Reshaping a minibinder for a molybdenum cofactor carrier

The surface our binder covers on this Methylobacterium molybdenum cofactor carrier is mostly helical. Two stretches of the target, with bits of adjoining loop, present a mix of aromatic rings, small side chains and charges. A 75-residue minibinder lies against them with its second and third helices.

Target sequence: MRLLVSGGRTYDDVETLEKVLERIDFAHCIDVLIEGGQKRWDKEQKRFIGLDHLAGSWARRRGVPNWSIPADWDRYGKAAGYRRNHQMLHECSPDVLLPFPGGPGTADMTTQCWGVIPIWNWRDFI

Starting binder: MTIEEYEKEFNELYKEFLEVAKENGKDTYEKLKKLYMKMFKVFYKLIDLGSDNLDEISEMMLYAYNLMREAKEKQ

Every structure here is a computer model, and every binding outcome is a prediction drawn from those models rather than a measurement. Mutations are always in the binder, and each mutant is built on and compared with the best design so far.

1. Problem: Would Leu54 to Met with Ser58 to Ala, both in helix 3, be a step backward? Solution: No, a predicted step forward, and both are kept. Met54 still touches target Lys78 but loses Ala79. Ala58 trades serine's hydrogen bond to target Tyr82 and contact with Pro104 for nonpolar contact with Tyr82. Binder Ile47 and Asp48 also gain contacts with target Arg83. This mutant alone cannot say which mutation helps.

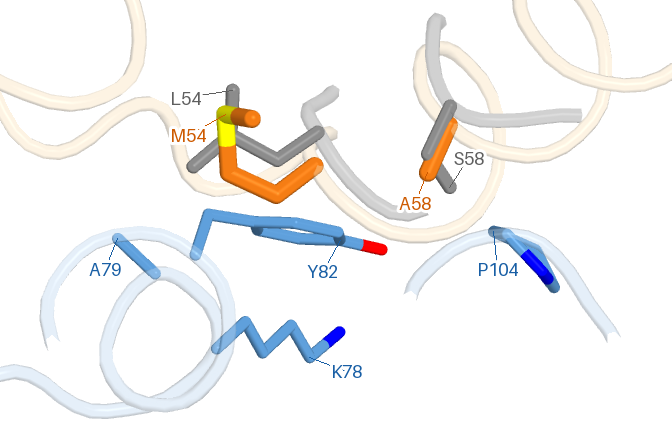
Leu54 to Met and Ser58 to Ala near Lys78, Ala79, Tyr82 and Pro104, with old side chains gray, new ones orange and target residues blue. Here and below, any dashes link polar atoms that lie close in one sampled model; the text counts only contacts that most of the models share.

2. Problem: Which way does Asp48 to Gln, in helix 2, shift affinity? Solution: Predicted affinity drops steeply. Asp48 makes a salt bridge and a backbone hydrogen bond with target Arg83, whereas the mutant finds no reliable docking position. Losing the negative charge beside that arginine is a plausible cause.

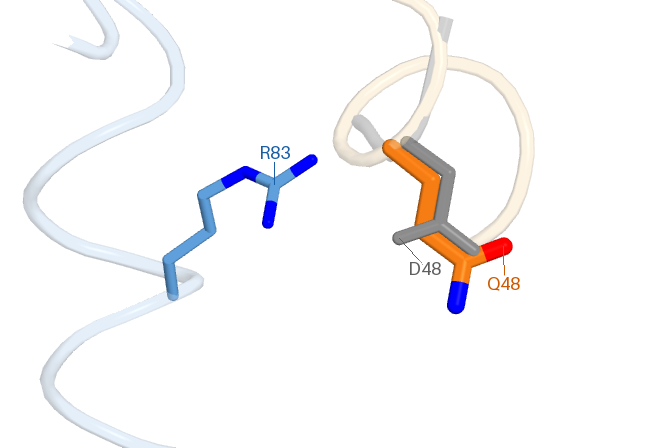
Asp48 to Gln near target Arg83, with the mutant laid onto the earlier pose.

3. Problem: How does Asp55 to Glu, in helix 3, change binding? Solution: It badly erodes modelled binding. Either acid forms a salt bridge with target Lys78, but binder Met54 now loses Lys78 and Tyr65 loses target Trp114. Charge alone seems insufficient: the longer side chain may disturb how the helix sits.

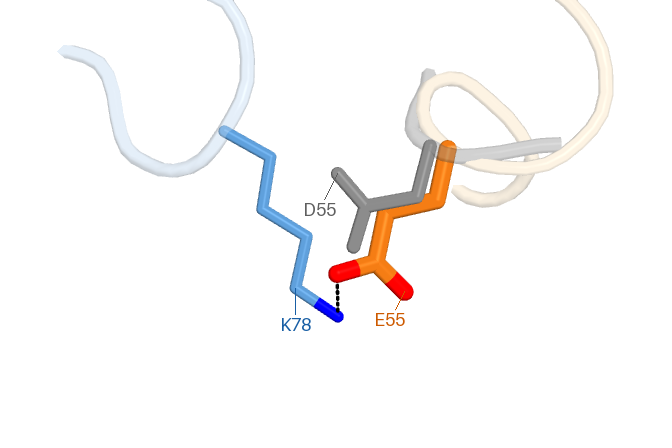
Asp55 to Glu beside target Lys78.

4. Problem: What affinity change is expected for Met54 to Leu? Solution: An increase, so leucine is carried forward. It regains target Ala79 alongside Lys78, perhaps because its branched shape fits better, although Ile47 and Asp48 lose their recently gained Arg83 contacts. Only Ser58 to Ala now separates this design from the start, so that mutation earns the credit. A small, helix-friendly, nonpolar residue apparently suits the spot.

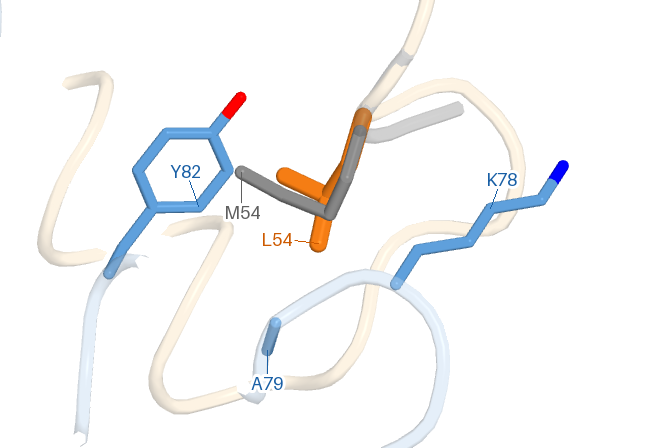
Met54 to Leu beside target Lys78, Ala79 and Tyr82.

5. Problem: Would Tyr65 to Leu, in helix 3, set the binder back? Solution: Yes, predicted binding worsens greatly. Tyrosine spans target Ala107, Thr110 and Trp114, while leucine misses Thr110. Binder Tyr44 also lets go of target Asp108. The smaller side chain probably covers too little of this patch.

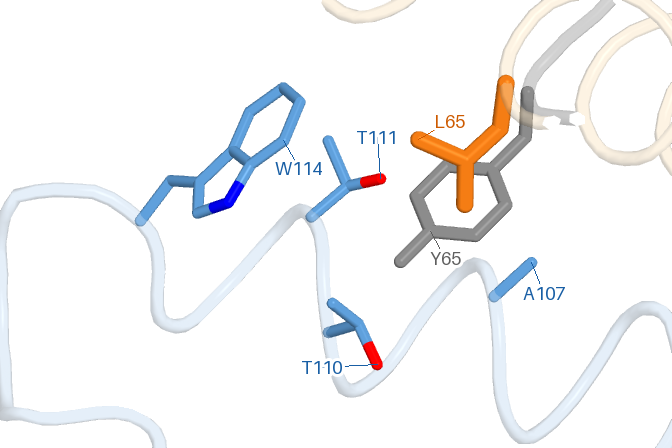
Tyr65 to Leu near target Ala107, Thr110, Thr111 and Trp114.

6. Problem: In which direction does Tyr44 to Trp, in helix 2, move affinity? Solution: Upward in the model, and Trp44 stays. Tyrosine hydrogen-bonds to target Asp108, Gln112 and the Tyr82 backbone. Tryptophan retains only the bond to Asp108 but rests against Tyr82. Its broader ring, which still carries a hydrogen-bond donor, likely more than repays the lost bonds.

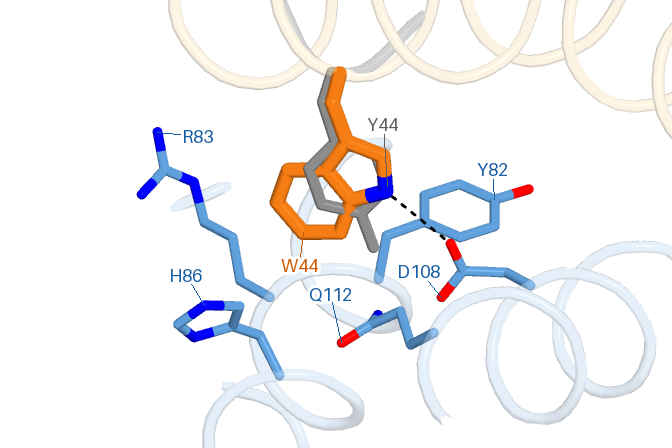
Tyr44 to Trp among target Tyr82, Arg83, His86, Asp108 and Gln112.

7. Problem: With Trp44 in place, what does Tyr65 to Leu do to binding? Solution: It sharply weakens predicted binding. Leucine again keeps target Ala107 and Trp114 but misses Thr110, and binder Met37 slips off target Thr111. New contacts elsewhere, including Trp44 with target His86, evidently do not compensate.

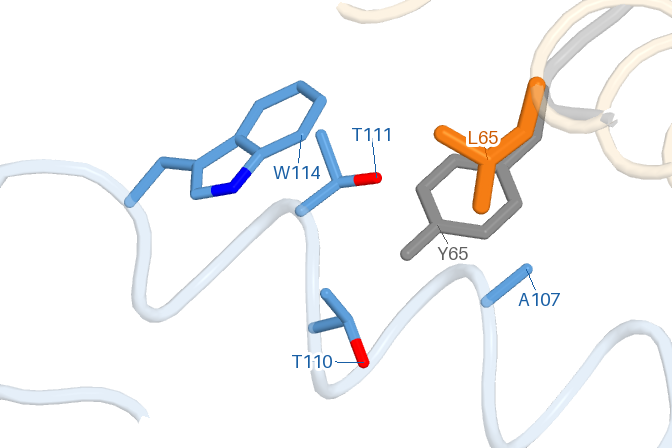
Tyr65 to Leu in the Trp44 design, near target Ala107, Thr110 and Trp114.

8. Problem: What should we expect of affinity for Tyr36 to Phe, in helix 2? Solution: A computed decrease. The ring still meets target Thr111 and Trp114, but without its hydroxyl it cannot hydrogen-bond to Thr111. Binder Trp44 also loses target Tyr82 and Asp108, suggesting that the hydroxyl helps align the whole helix.

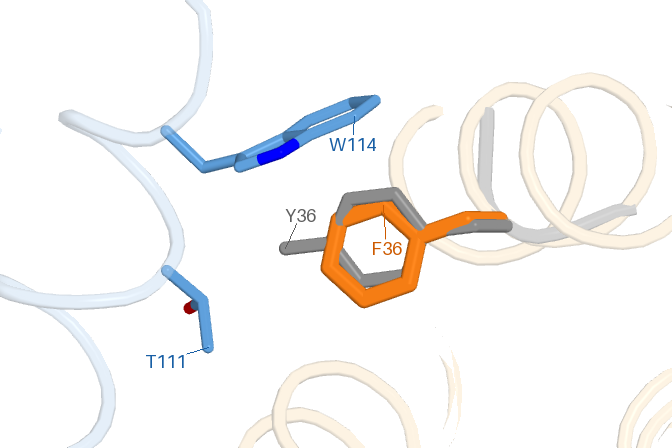
Tyr36 to Phe near target Thr111 and Trp114, with the old binder laid onto the new pose.

9. Problem: Would Glu59 to Asp, in helix 3, be a step backward? Solution: No, the prediction improves, and Asp59 joins the best design so far. The side chain shortens while keeping its charge. Both versions only graze target Pro104, so the contacts do not explain the gain.

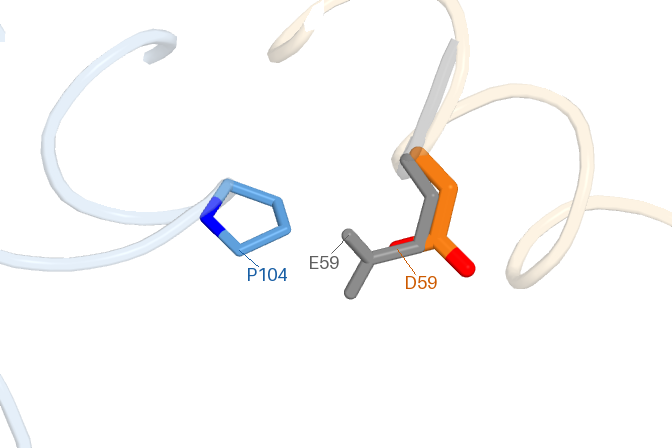
Glu59 to Asp near target Pro104.

10. Problem: Predict how Met37 to Phe, in helix 2, shifts affinity. Solution: In neither direction; modelled affinity is about the same, and Met37 remains. Phenylalanine keeps methionine's contact with target Thr111 and adds Trp114. Either hydrophobic side chain seems adequate, and an extra contact need not bring a benefit.

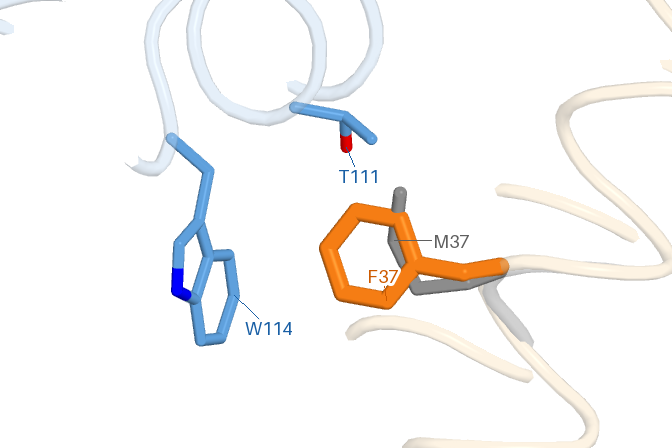
Met37 to Phe beside target Thr111 and Trp114.

11. Problem: Briefly, how do Phe43 to His and Asp48 to Leu, both in helix 2, affect binding? Solution: They erode predicted binding. Phe43 leans on target Tyr82, but the more polar histidine makes no lasting contact. Leu48 gains a backbone hydrogen bond with target Arg83, which Asp48 by now only brushes, yet drops the negative charge. Binder Phe40 and Trp44 also lose interactions with target Asp108. Either mutation could be responsible.

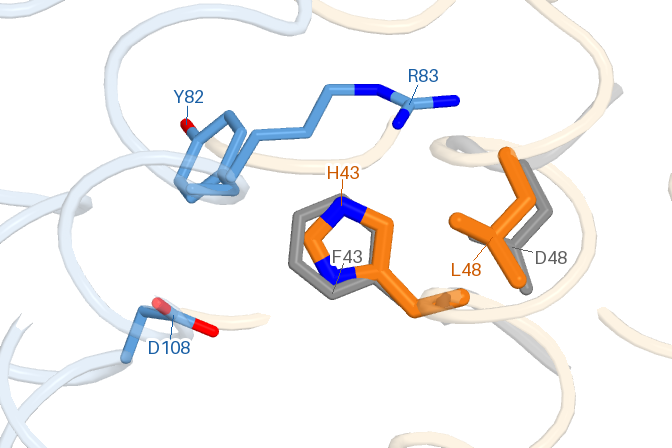
Asp48 to Leu and Phe43 to His near target Tyr82, Arg83 and Asp108.

12. Problem: What is the expected affinity change for Tyr29 to Asp with Phe40 to Met, both in helix 2? Solution: A large decrease. Position 29 has no stable target contact either way. Met40 keeps target Thr111 and Gln112 but loses Asp108. The binder shifts, and its Tyr36 and Met37 no longer nestle against Thr111. We cannot separate the lost interface ring from a possible effect of Asp29 on the fold.

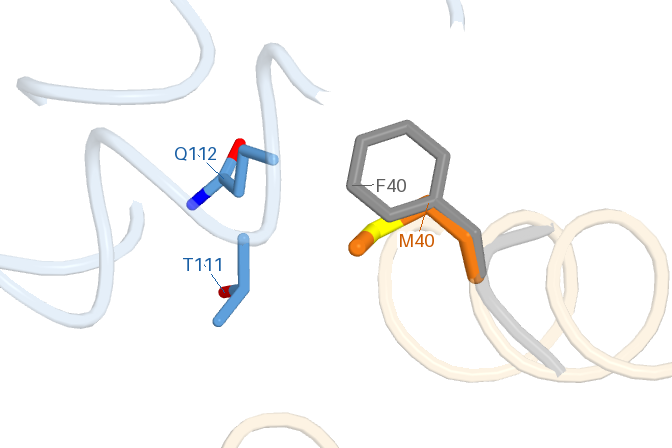
Phe40 to Met near target Thr111 and Gln112, with the old binder laid onto the new pose.

13. Problem: Would Tyr65 to Leu be a setback now that Asp59 is present? Solution: Yes, computed binding worsens. Leucine holds target Ala107 but not Thr110, and binder Phe40 loses target Asp108. Thr110 goes missing in every Leu65 mutant, which suggests that tyrosine's reach matters.

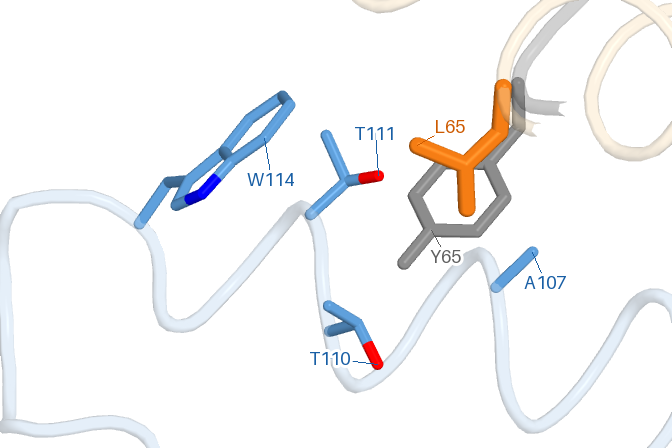
Tyr65 to Leu in the Asp59 design, near target Ala107 and Thr110.

14. Problem: Which way do Asp52 to Asn, in a loop, and Asp55 to Ser push affinity? Solution: Far downward, by prediction. Asp52 skims target Lys78 and Asp55 forms a salt bridge with it, while the mutant has no dependable modelled placement. Removing both charges probably costs the attraction to this lysine, though their shares are unknown.

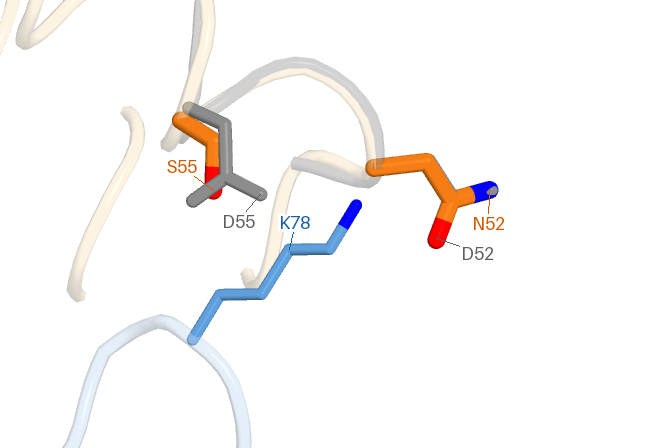
Asp55 to Ser and Asp52 to Asn near target Lys78, with the mutant laid onto the earlier pose.

15. Problem: In short, what does Met68 to Gly, in helix 3, do to binding? Solution: It severely reduces predicted binding. Methionine lies against target Trp114, and glycine has no side chain to take over. Binder Tyr29 picks up Trp114, but Met37 and Phe40 lose contacts. Glycine may also loosen the helix.

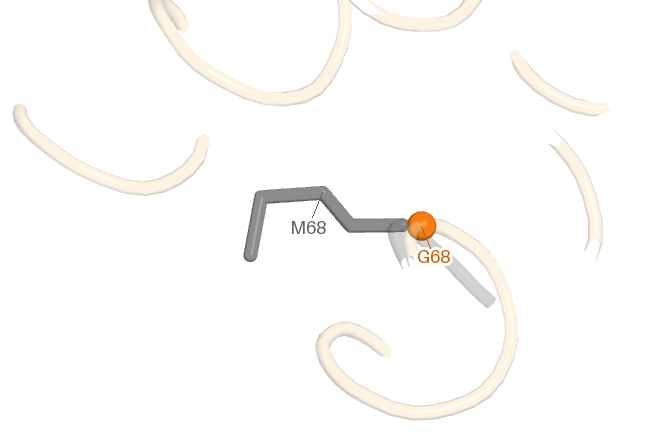
Met68 to Gly, with the old binder laid onto the new pose and no target residue close enough to draw.

16. Problem: What change in affinity is expected from Phe40 to Gln? Solution: None to speak of, so Phe40 stays. The ring's packing against target Asp108, Thr111 and Gln112 gives way to hydrogen bonds with the backbone of Thr111, Gln112 and Trp114. The binder shifts, with its Trp44 leaving target Tyr82 for His90 and Val116. This looks like a different arrangement of similar merit.

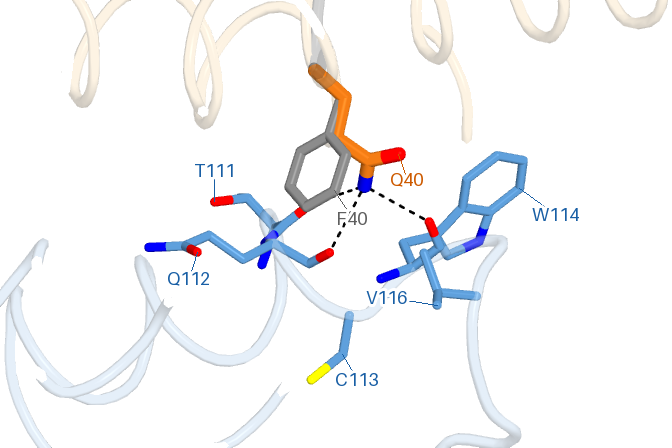
Phe40 to Gln near target Thr111, Gln112, Trp114 and Val116, with the old binder laid onto the new pose.

17. Problem: Would Leu54 to Phe with Asp55 to Tyr be a step backward? Solution: Yes, a long one in the model. Phe54 adds target Tyr82 to leucine's Lys78 and Ala79 contacts. Tyr55 still touches Lys78 but cannot form the salt bridge. Lost charge pairing is a likely contributor, though neither mutation is tested alone.

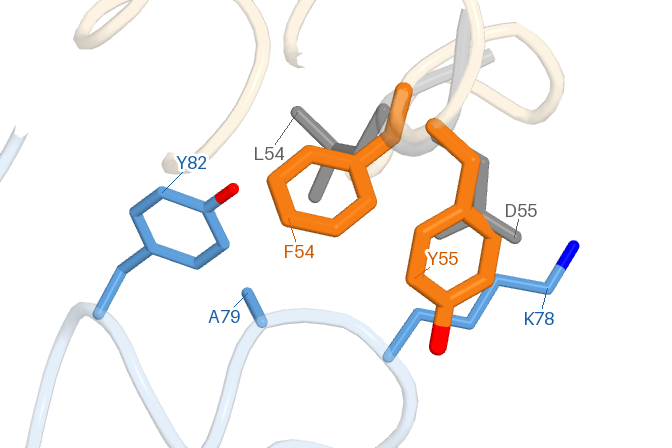
Leu54 to Phe and Asp55 to Tyr beside target Lys78, Ala79 and Tyr82.

18. Problem: Where do Met37 to Lys and Asn66 to Lys, in helices 2 and 3, take affinity? Solution: Predicted affinity falls a long way. Met37 sits against target Thr111 and Asn66 has no consistent partner, while the mutant cannot be placed with confidence. A charge may be unwelcome where methionine and phenylalanine both fit, but Lys66 could also contribute.

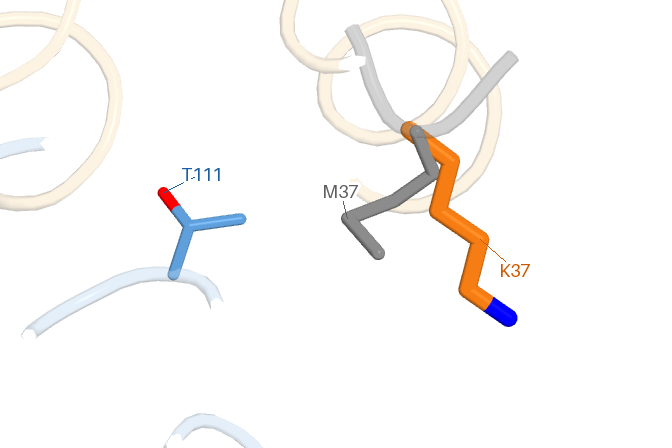
Met37 to Lys near target Thr111.

19. Problem: How does Asp48 to Arg alter binding? Solution: It greatly erodes modelled binding. Both residues make only glancing contact with target Arg83, so contacts reveal little. Electrostatics offers a possible reason: arginine puts like charges close together, and every mutant lacking the acid at 48 fares worse.

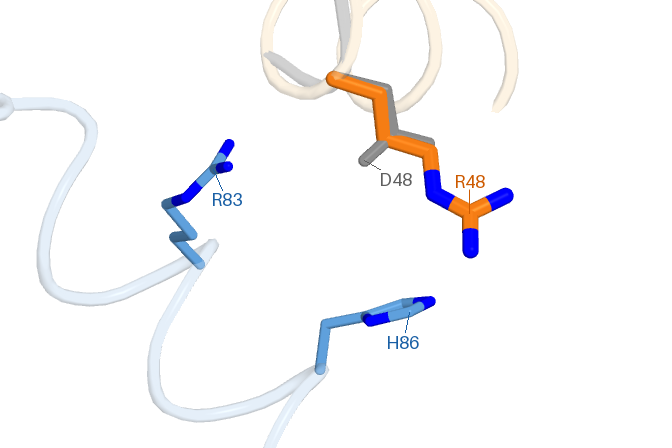
Asp48 to Arg near target Arg83 and His86, with the old binder laid onto the new pose.

The best design overall carries Tyr44 to Trp, Ser58 to Ala and Glu59 to Asp. It is predicted to bind far better than the start, and its interface is modelled with confidence.

Final binder: MTIEEYEKEFNELYKEFLEVAKENGKDTYEKLKKLYMKMFKVFWKLIDLGSDNLDEIADMMLYAYNLMREAKEKQ

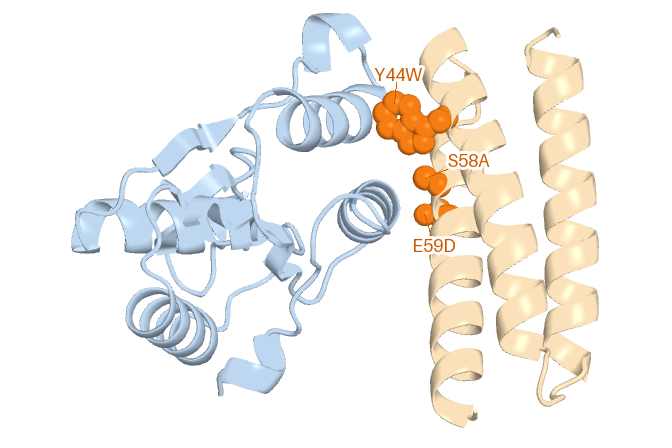
The final complex, with the target pale blue, the binder pale orange and side chains that differ from the start as orange spheres.

So what does this target want? Around its Tyr82, the predictions favor nonpolar coverage, supplied by binder Phe43, Ile47 and especially Trp44, which also meets target His86 and Gln112 and hydrogen-bonds to Asp108. They favor leucine at 54 against target Lys78 and Ala79, and a small alanine at 58, which joins Leu62 beside target Pro104.

Across target Ala107, Thr110, Thr111 and Trp114, they favor binder Tyr36 with its hydroxyl, the long ring of Tyr65, Met68, and methionine or phenylalanine at 37. Position 40 accepts phenylalanine or, with a shifted pose, glutamine. Aspartate is preferred at 55 for target Lys78, at 48 near Arg83, and at 59 for reasons that remain unclear.

The models argue against removing the acids at 48 and 55, lengthening 55 to glutamate, or shrinking 65 and 68. Histidine at 43 and lysine at 37 also deserve caution, though each was tried only alongside another mutation.